Q: The target is a PsiF repeat-containing protein from Acinetobacter, possibly only one domain of it: MKNMMLKTAGAFLVAALASQTYAADLSKSTNIRGDLEKNCQTSFTNAKVLSTSEASKFCKCTIDSQAKMTNADEWEIQSAINAKKDPRTVGVVKRTEQYMNTCAGADLIKKVQTAAQSAQAKKK
The starting binder is a nanobody, a single antibody domain that usually grips its target with three loops, CDR1 to CDR3: EVQLVESGGGLVQAGGSLRLFCAASGFTAFPPFTAWLRQAPGKRREWVALIRLRGGTDYADSVKDRFTISRDNAKNTVSLQMNSLKPEDTAIYFCARFDIFIGWLWGQGTQVTVSS

Folding the sequences together gives this model.
Amino acid sequence: MKNMMLKTAGAFLVAALASQTYAADLSKSTNIRGDLEKNCQTSFTNAKVLSTSEASKFCKCTIDSQAKMTNADEWEIQSAINAKKDPRTVGVVKRTEQYMNTCAGADLIKKVQTAAQSAQAKKK
Amino acid sequence: EVQLVESGGGLVQAGGSLRLFCAASGFTAFPPFTAWLRQAPGKRREWVALIRLRGGTDYADSVKDRFTISRDNAKNTVSLQMNSLKPEDTAIYFCARFDIFIGWLWGQGTQVTVSS
Repeated sequence: MKNMMLKTAGAFLVAALASQTYAADLSKSTNIRGDLEKNCQTSFTNAKVLSTSEASKFCKCTIDSQAKMTNADEWEIQSAINAKKDPRTVGVVKRTEQYMNTCAGADLIKKVQTAAQSAQAKKK
Repeated sequence: EVQLVESGGGLVQAGGSLRLFCAASGFTAFPPFTAWLRQAPGKRREWVALIRLRGGTDYADSVKDRFTISRDNAKNTVSLQMNSLKPEDTAIYFCARFDIFIGWLWGQGTQVTVSS
């Protein structure tokens, strides 16, 4: 099992100011999936990781894949974590990777992965 | 940037309470897991509490009935309410999130110090 520390500075305070866009309040939402997609898009564009069209595509694919996750899928991931195994090797994660490659495309996924990895490395 | 930022740490007397907050940006609002871990000086990082995408929670035995993890989807935050604090709860507390493409993501941590 390998743990990675994601180290980020101050971005929550920037997102909390919400000067660029407003996150949808899910407790009052009449379209939960749509608001999840909107919140995902806002998060990526406010962080300047993705353009609006990239975020729309990535977030639609991501929320679709999350909607397919079952309790058993979550148990599978948790079981791997408890066993100190890399949870990225379990079936639901592999299935989700395949879906995301088809839906969002490998280039877009790599862009997001690179941005997250760079943010974690800046702790040095 | 993709970020997890912890806040709410501080110094508190034994028996007191403290509430930690974890904010995430650059990812979707509902990762499969968000967790709190802690690391005391000279010790291994240990799991404290976890909340699943669908709302189920799980706790380390040492904190059961004293700590409560919860999620505020409107603010895209996860919090840890810590009651009946003990000196052995003194640690740096880390918010962690599992992401299927990256693995575990961690914040910088927030110090909690419980004086006797």
How does this starting design sit on the target?

A: The modelling settles on no placement for it that can be trusted, so its contacts can't be described. Its CDR1 and CDR3 are rich in greasy, aromatic side chains, while CDR2 carries two arginines. Residues are counted straight along each chain, not by an antibody scheme. Poses and binding effects alike are computed, not measured, and whether any of these designs really binds is unknown.

Q: Start in CDR3 with p.Phe101Ile, which trades an aromatic ring for a smaller, branched greasy chain. The old residue has no dependable contacts to list. Does this swap undermine what the working design already does well against the target?

A: No, it builds on it: predicted binding improves, and Ile101 is carried forward. The new side chain packs against the target's Phe58 and Met100, and its backbone hydrogen-bonds to Gln113. A compact greasy residue probably suits this greasy spot, though without a reliable earlier pose the comparison is loose.

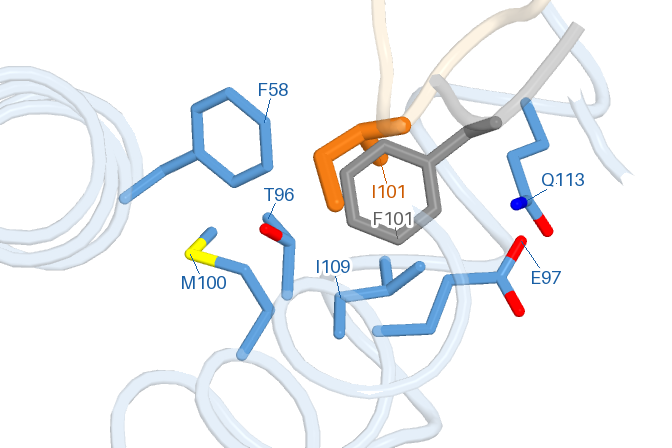
Close-up of p.Phe101Ile, with the old side chain in gray, the new one in orange and target residues including Phe58, Met100 and Gln113 in blue. In every panel, a dashed line is a polar contact in that particular model; the description keeps to bonds found in a majority of the models.

Q: Next door in CDR3, Ile100 packs against the target's Met69, Val93 and Thr96. The swap is p.Ile100Thr, smaller and more polar. True or false: it makes the binder a weaker binder of the target?

A: False; predicted binding barely shifts, so the working design keeps Ile100. Thr100 touches only Thr96, but the pose moves and the binder's Leu105 now packs on Ala116. That new greasy contact may offset what the smaller side chain gives up.

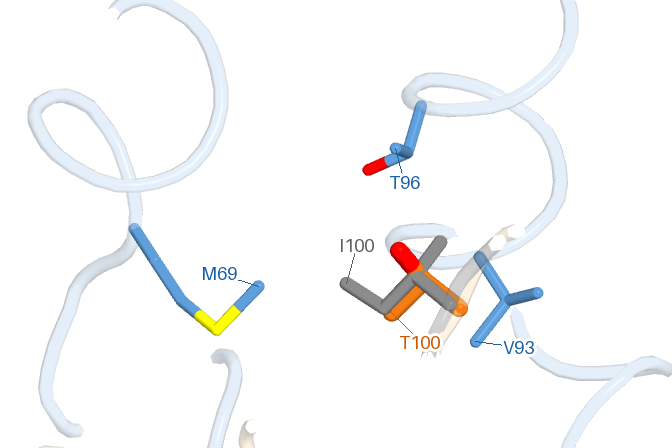
Close-up of p.Ile100Thr with the target's Met69, Val93 and Thr96.

Q: Over to CDR1, where Pro32 packs on the target's Ile77. The swap is p.Pro32Val. Is it harmful or helpful?

A: Helpful, apparently, and by a large margin in the predictions; Val32 joins the working design. Yet Val32 itself makes only slight contact with Met69 and Ile77. The pose shifts: the binder's Phe27 gains packing on Ser43, Phe44 and Val49, while contacts from Glu1, Val2 and Gly26 disappear. The benefit probably comes from how the loop resettles once the rigid proline is gone, more than from valine's own touch.

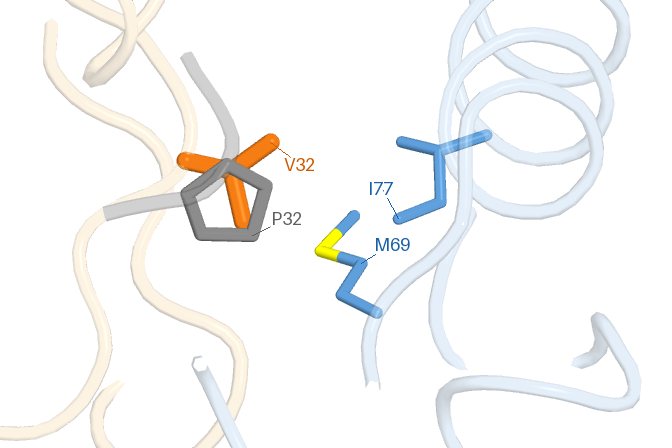
Close-up of p.Pro32Val with the target's Met69 and Ile77.

Q: Phe27, at the start of CDR1, now packs against the target's Ser43, Phe44, Val49, Val112, Ala115 and Ala116. I only have budget for variants that improve binding. Does p.Phe27Ile qualify?

A: It doesn't; predicted binding is flat, and Phe27 stays. Ile27 keeps only Phe44 and Ala116, the pose shifts, and Leu105 loses its packing on Gln120. The contacts don't explain why so much lost packing costs so little.

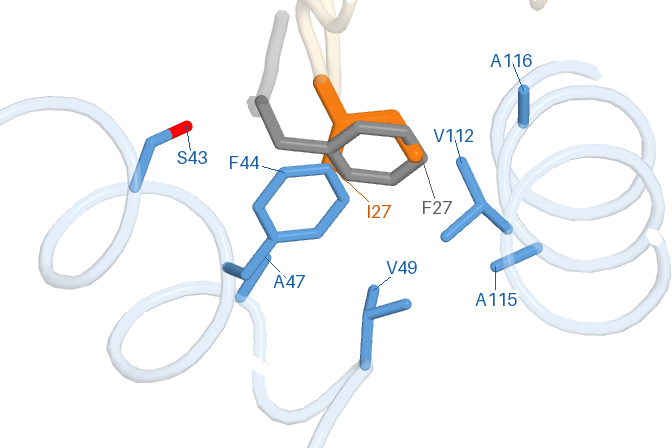
Close-up of p.Phe27Ile with target residues including Ser43, Phe44, Val49 and Ala116.

Q: Back to CDR3 and Ile100, which in the working design packs on the target's Val93 and Thr96. Does p.Ile100Trp, a much larger aromatic, undermine what that design already does well?

A: Yes, it undermines it badly, according to the predictions, so Ile100 stays. Trp100 actually touches more of the target, adding Met69, Ile77 and Val92. But the pose shifts, and Ala29 in CDR1 loses its backbone hydrogen bonds to Thr62 and Gln66. The likely trouble is bulk: the large ring system seems to gain its own contacts at the expense of the rest of the binder.

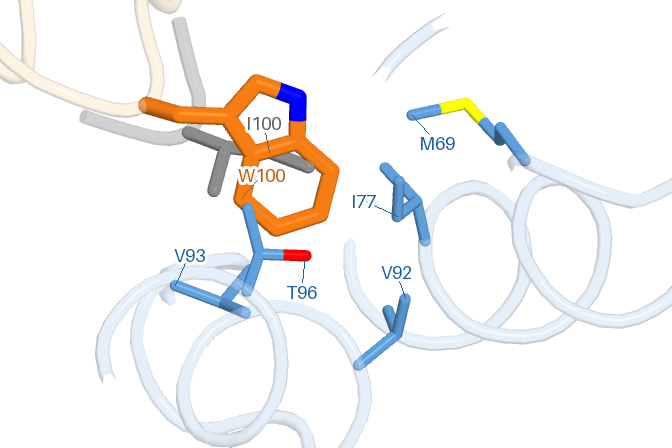
Close-up of p.Ile100Trp with the target's Met69, Ile77, Val92, Val93 and Thr96.

Q: Phe30, in the middle of CDR1, packs on the target's Ser65, Gln66, Met69 and Thr96. True or false: p.Phe30Gln, which puts a polar chain there, makes the binder a weaker binder?

A: True, it becomes weaker in the predictions, and Phe30 is kept. Gln30 makes a hydrogen bond to Ser65, but the aromatic packing is gone, as is the backbone bond from Ala29 to Thr62. One polar contact probably doesn't repay the lost greasy surface.

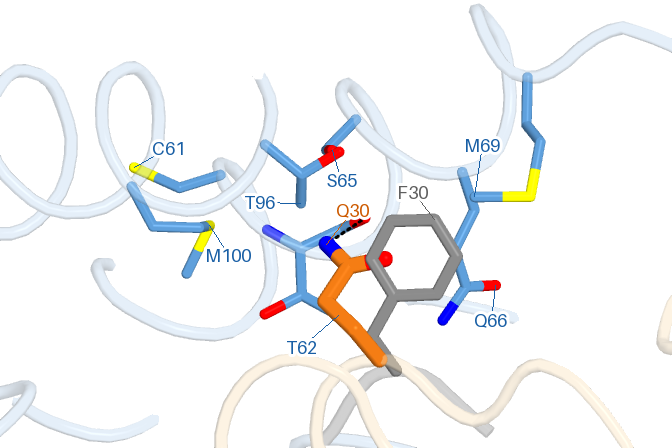
Close-up of p.Phe30Gln with target residues including Ser65, Gln66, Met69 and Thr96.

Q: Pro31 follows it in CDR1 and only grazes the target's Gln66. The swap is p.Pro31Gly, which removes the side chain altogether. Harmful or helpful?

A: Harmful, apparently: the mutant is predicted to bind less well, and Pro31 stays. Gly31 has no lasting contact with the target. The pose shifts, and Phe27 loses its packing on Ser43, Val49 and Ala115, while Glu1 and Val2 pick up other contacts. Since proline itself touches so little, its stiffness may matter more here than its contacts; glycine is far more flexible.

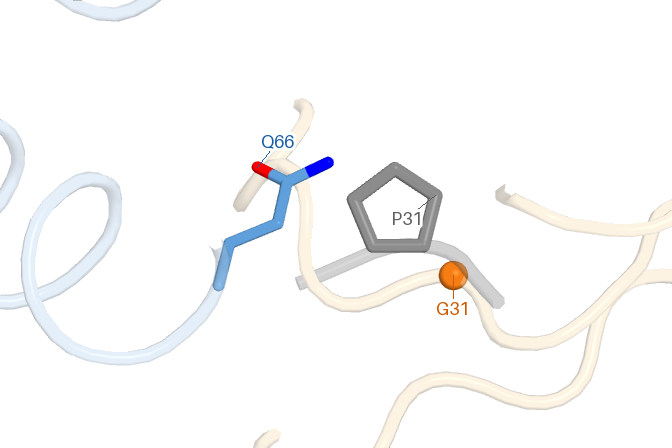
Close-up of p.Pro31Gly with the target's Gln66.

Q: Phe30 again, still packed on Ser65, Gln66, Met69 and Thr96. This time the swap is p.Phe30Arg, long and positively charged. With a budget only for improvements, does it qualify?

A: It doesn't; predicted binding goes down sharply, and Phe30 remains. Arg30 has only slight contact with Leu36 and Gln66. The pose shifts, and Phe27 loses Ser43, Phe44 and Val49, despite new contacts from Gly26, Thr28 and Ile102. A charged chain is probably a poor stand-in for an aromatic one that packs on Met69.

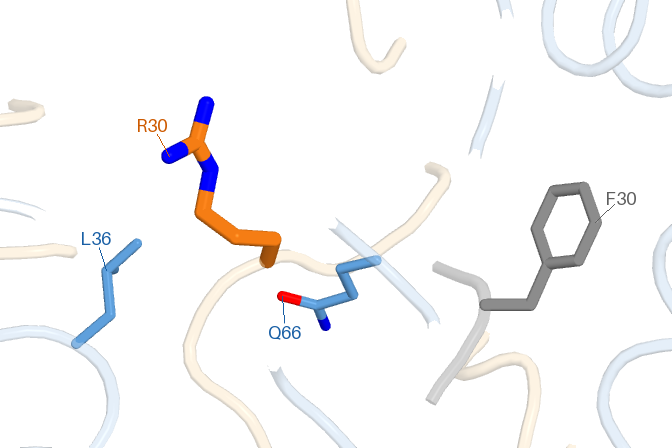
Close-up of p.Phe30Arg, the old binder laid onto the new pose, with the target's Leu36 and Gln66.

Q: Phe98, early in CDR3, packs on the target's Pro87. Does p.Phe98Leu, greasy but not aromatic, undermine what the working design already does well?

A: No, it keeps pace: predicted binding is about the same, and the working design is unchanged. Leu98 still packs on Pro87 and adds Arg88. Elsewhere, Ala29 loses its backbone bonds to Thr62 and Gln66, while Glu1, Phe27 and Phe30 gain contacts. Either greasy side chain seems able to cover Pro87.

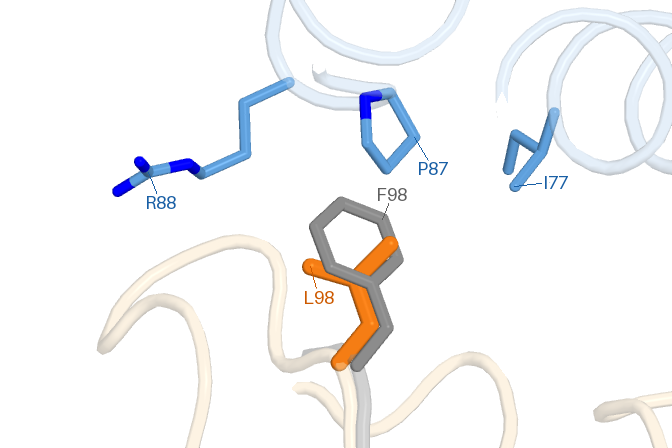
Close-up of p.Phe98Leu with the target's Ile77, Pro87 and Arg88.

Q: Phe33, at the far end of CDR1, packs on the target's Ile77 and Ile81. True or false: p.Phe33Pro makes the binder a weaker binder?

A: True, it becomes much weaker in the predictions, so Phe33 stays for now. Pro33 only brushes Ile77 and Ile81. The pose shifts, and Phe27 loses Ser43, Phe44 and Val49, while Glu1, Val2 and Ala29 find new partners. Proline restricts the backbone, which may force the loop into a less favorable shape.

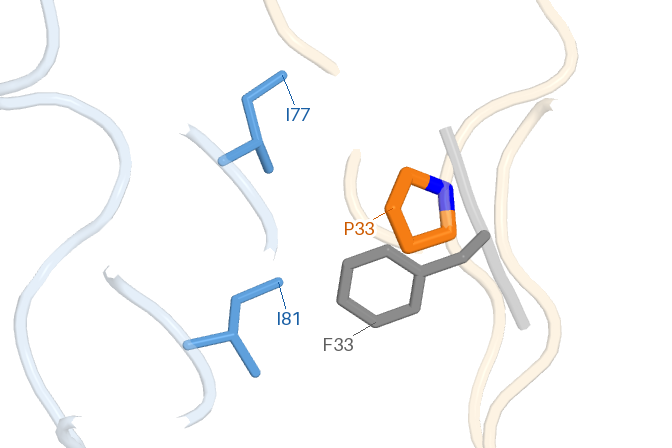
Close-up of p.Phe33Pro with the target's Ile77 and Ile81.

Q: In CDR2, Arg54 hydrogen-bonds to the backbone of the target's Met69 and forms a salt bridge with Glu74. The swap is p.Arg54Thr, which gives up the charge. Harmful or helpful?

A: Neither, apparently; the predictions call it even, and Arg54 is retained. Thr54 hydrogen-bonds to Asn71 and Glu74 and also packs on Glu74, while neighboring Leu53 gains contacts with Met69 and Glu74. These contacts probably make up for the lost charge pairing.

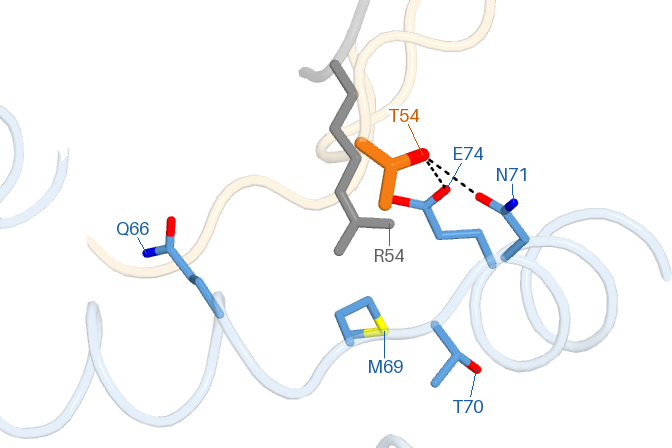
Close-up of p.Arg54Thr with target residues including Met69, Asn71 and Glu74.

Q: One more at Phe30, with its packing on Ser65, Gln66, Met69 and Thr96. The swap is p.Phe30Ser, small and polar. Does it qualify for a budget that covers only improvements?

A: It doesn't; predicted binding goes down, and Phe30 stays. Ser30 makes only slight contact with Thr62, Ser65, Gln66 and Thr96. The pose shifts, Phe98 gains Val93, and Ile101 loses its packing on Phe58. Serine is probably too small and too polar to replace the aromatic ring.

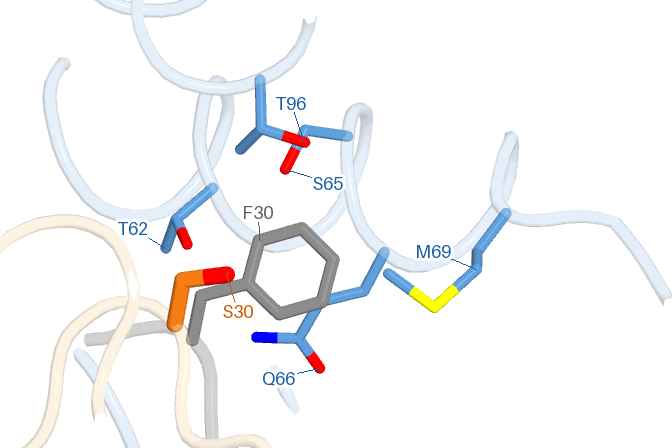
Close-up of p.Phe30Ser with the target's Thr62, Ser65, Gln66, Met69 and Thr96.

Q: Return to Ile101 in CDR3, which packs on the target's Phe58 and Met100, with a backbone hydrogen bond to Gln113. Does p.Ile101Ser undermine what the working design already does well?

A: Yes, severely, by the predictions, and Ile101 stays. The modelling no longer finds a dependable placement for the mutant, so there are no new contacts to compare. Serine offers little greasy surface for Phe58 and Met100, which may be why.

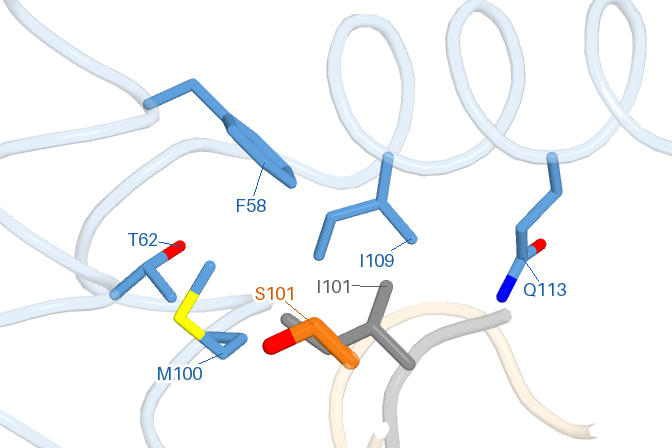
Close-up of p.Ile101Ser with target residues including Phe58, Met100 and Gln113.

Q: Same residue, same contacts, but now p.Ile101Asn, a larger polar side chain. True or false: it makes the binder a weaker binder?

A: True, much weaker in the predictions, and Ile101 is kept. Asn101 still packs on Phe58, hydrogen-bonds to Thr62 and keeps the backbone bond to Gln113. It loses Met100, and Ala29 loses its bond to Thr62. A polar side chain seems ill-suited here even when it finds a hydrogen bond.

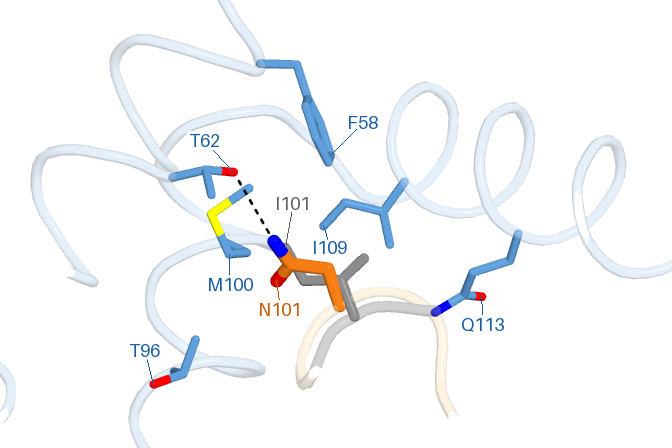
Close-up of p.Ile101Asn with target residues including Phe58, Thr62, Met100 and Gln113.

Q: Phe33 in CDR1 still packs on the target's Ile77 and Ile81. The swap is p.Phe33Glu, from aromatic to negatively charged. Harmful or helpful?

A: Helpful, apparently, with a large predicted gain, so Glu33 enters the working design. It makes only slight contact with Gln78 and Ile81. The pose shifts: Val2 gains a backbone bond to Ala116, Gln3 packs on Gln120 and Phe27 adds Ala47, while Ala29 loses its bonds to Thr62 and Gln66 and Phe30 loses Met69. Glutamate's own contacts don't explain the gain; the rearrangement around it may.

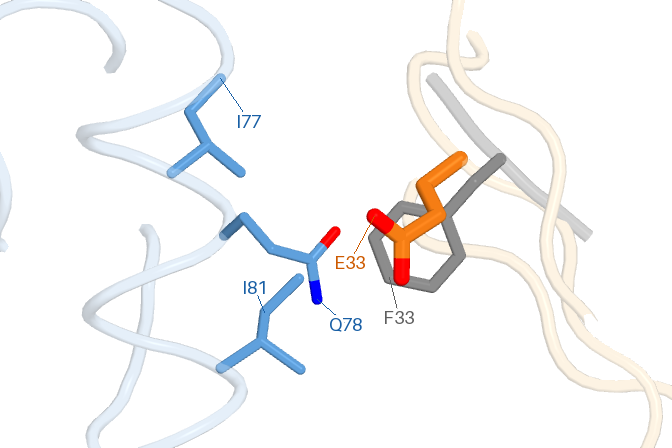
Close-up of p.Phe33Glu with the target's Ile77, Gln78 and Ile81.

Q: In this working design, Ile101 packs on the target's Phe58, Met100 and Ile109 and keeps its backbone bond to Gln113. The swap is p.Ile101Phe, the starting residue in a new setting. Does it qualify for my improvements-only budget?

A: It doesn't; predicted binding goes down, and Ile101 stays. Phe101 packs on the same three residues plus Gln113, but the backbone bond is lost. The pose shifts: Ile100 and Ile102 gain backbone bonds, while Val2 and Gln3 lose their contacts with Ala116 and Gln120. The larger ring probably fits less comfortably.

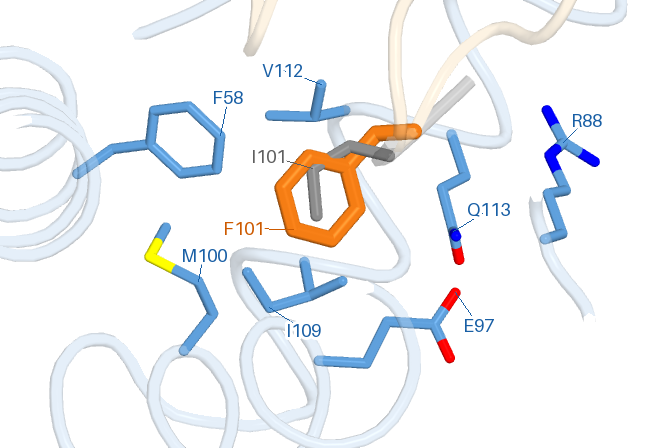
Close-up of p.Ile101Phe with target residues including Phe58, Met100, Ile109 and Gln113.

Q: So which design comes out best, and what does it look like?

A: The one carrying Ile101, Val32 and Glu33, predicted to bind far better than the starting design: EVQLVESGGGLVQAGGSLRLFCAASGFTAFPVETAWLRQAPGKRREWVALIRLRGGTDYADSVKDRFTISRDNAKNTVSLQMNSLKPEDTAIYFCARFDIIIGWLWGQGTQVTVSS
Its modelled pose is one the predictions support with confidence. Phe27 and Phe30 pack along the target's helices, Ile101 sits against Phe58, Met100 and Ile109, and Arg52 and Arg54 engage Glu74. The first three residues of the framework also contact the stretch from Ala116 to Gln120.

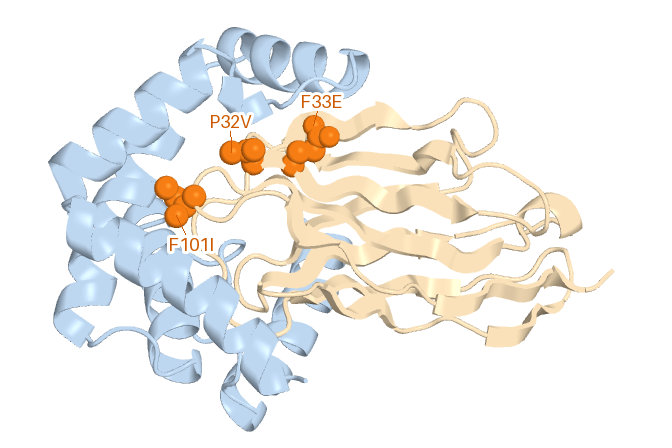
The whole final complex, target in pale blue and binder in pale orange, with the side chains that differ from the start as orange spheres.

Q: What does this target want from a binder?

A: The predictions favor a greasy core with polar contacts at its edge. Position 101 needs a compact greasy side chain: isoleucine beats phenylalanine in two different settings, and serine and asparagine fare far worse. Position 30 wants its aromatic ring; glutamine and serine weaken binding, and arginine does so more severely.

Some positions are tolerant. Isoleucine matches phenylalanine at 27, leucine matches it at 98, and threonine matches isoleucine at 100, where tryptophan is to be avoided. At 54, arginine and threonine do equally well, both with polar contacts to Glu74.

The rest of CDR1 seems to act through the loop's shape. Proline is favored over glycine at 31, valine over proline at 32, and glutamate over phenylalanine at 33, where proline is a poor choice. These residues touch little of the target, so the reasons remain uncertain. Arg52, Leu53 and the framework contacts look useful in the final pose, but no swap tests them. Above all, a new side chain's extra contacts are no guarantee of better predicted binding: what the rest of the binder loses counts too.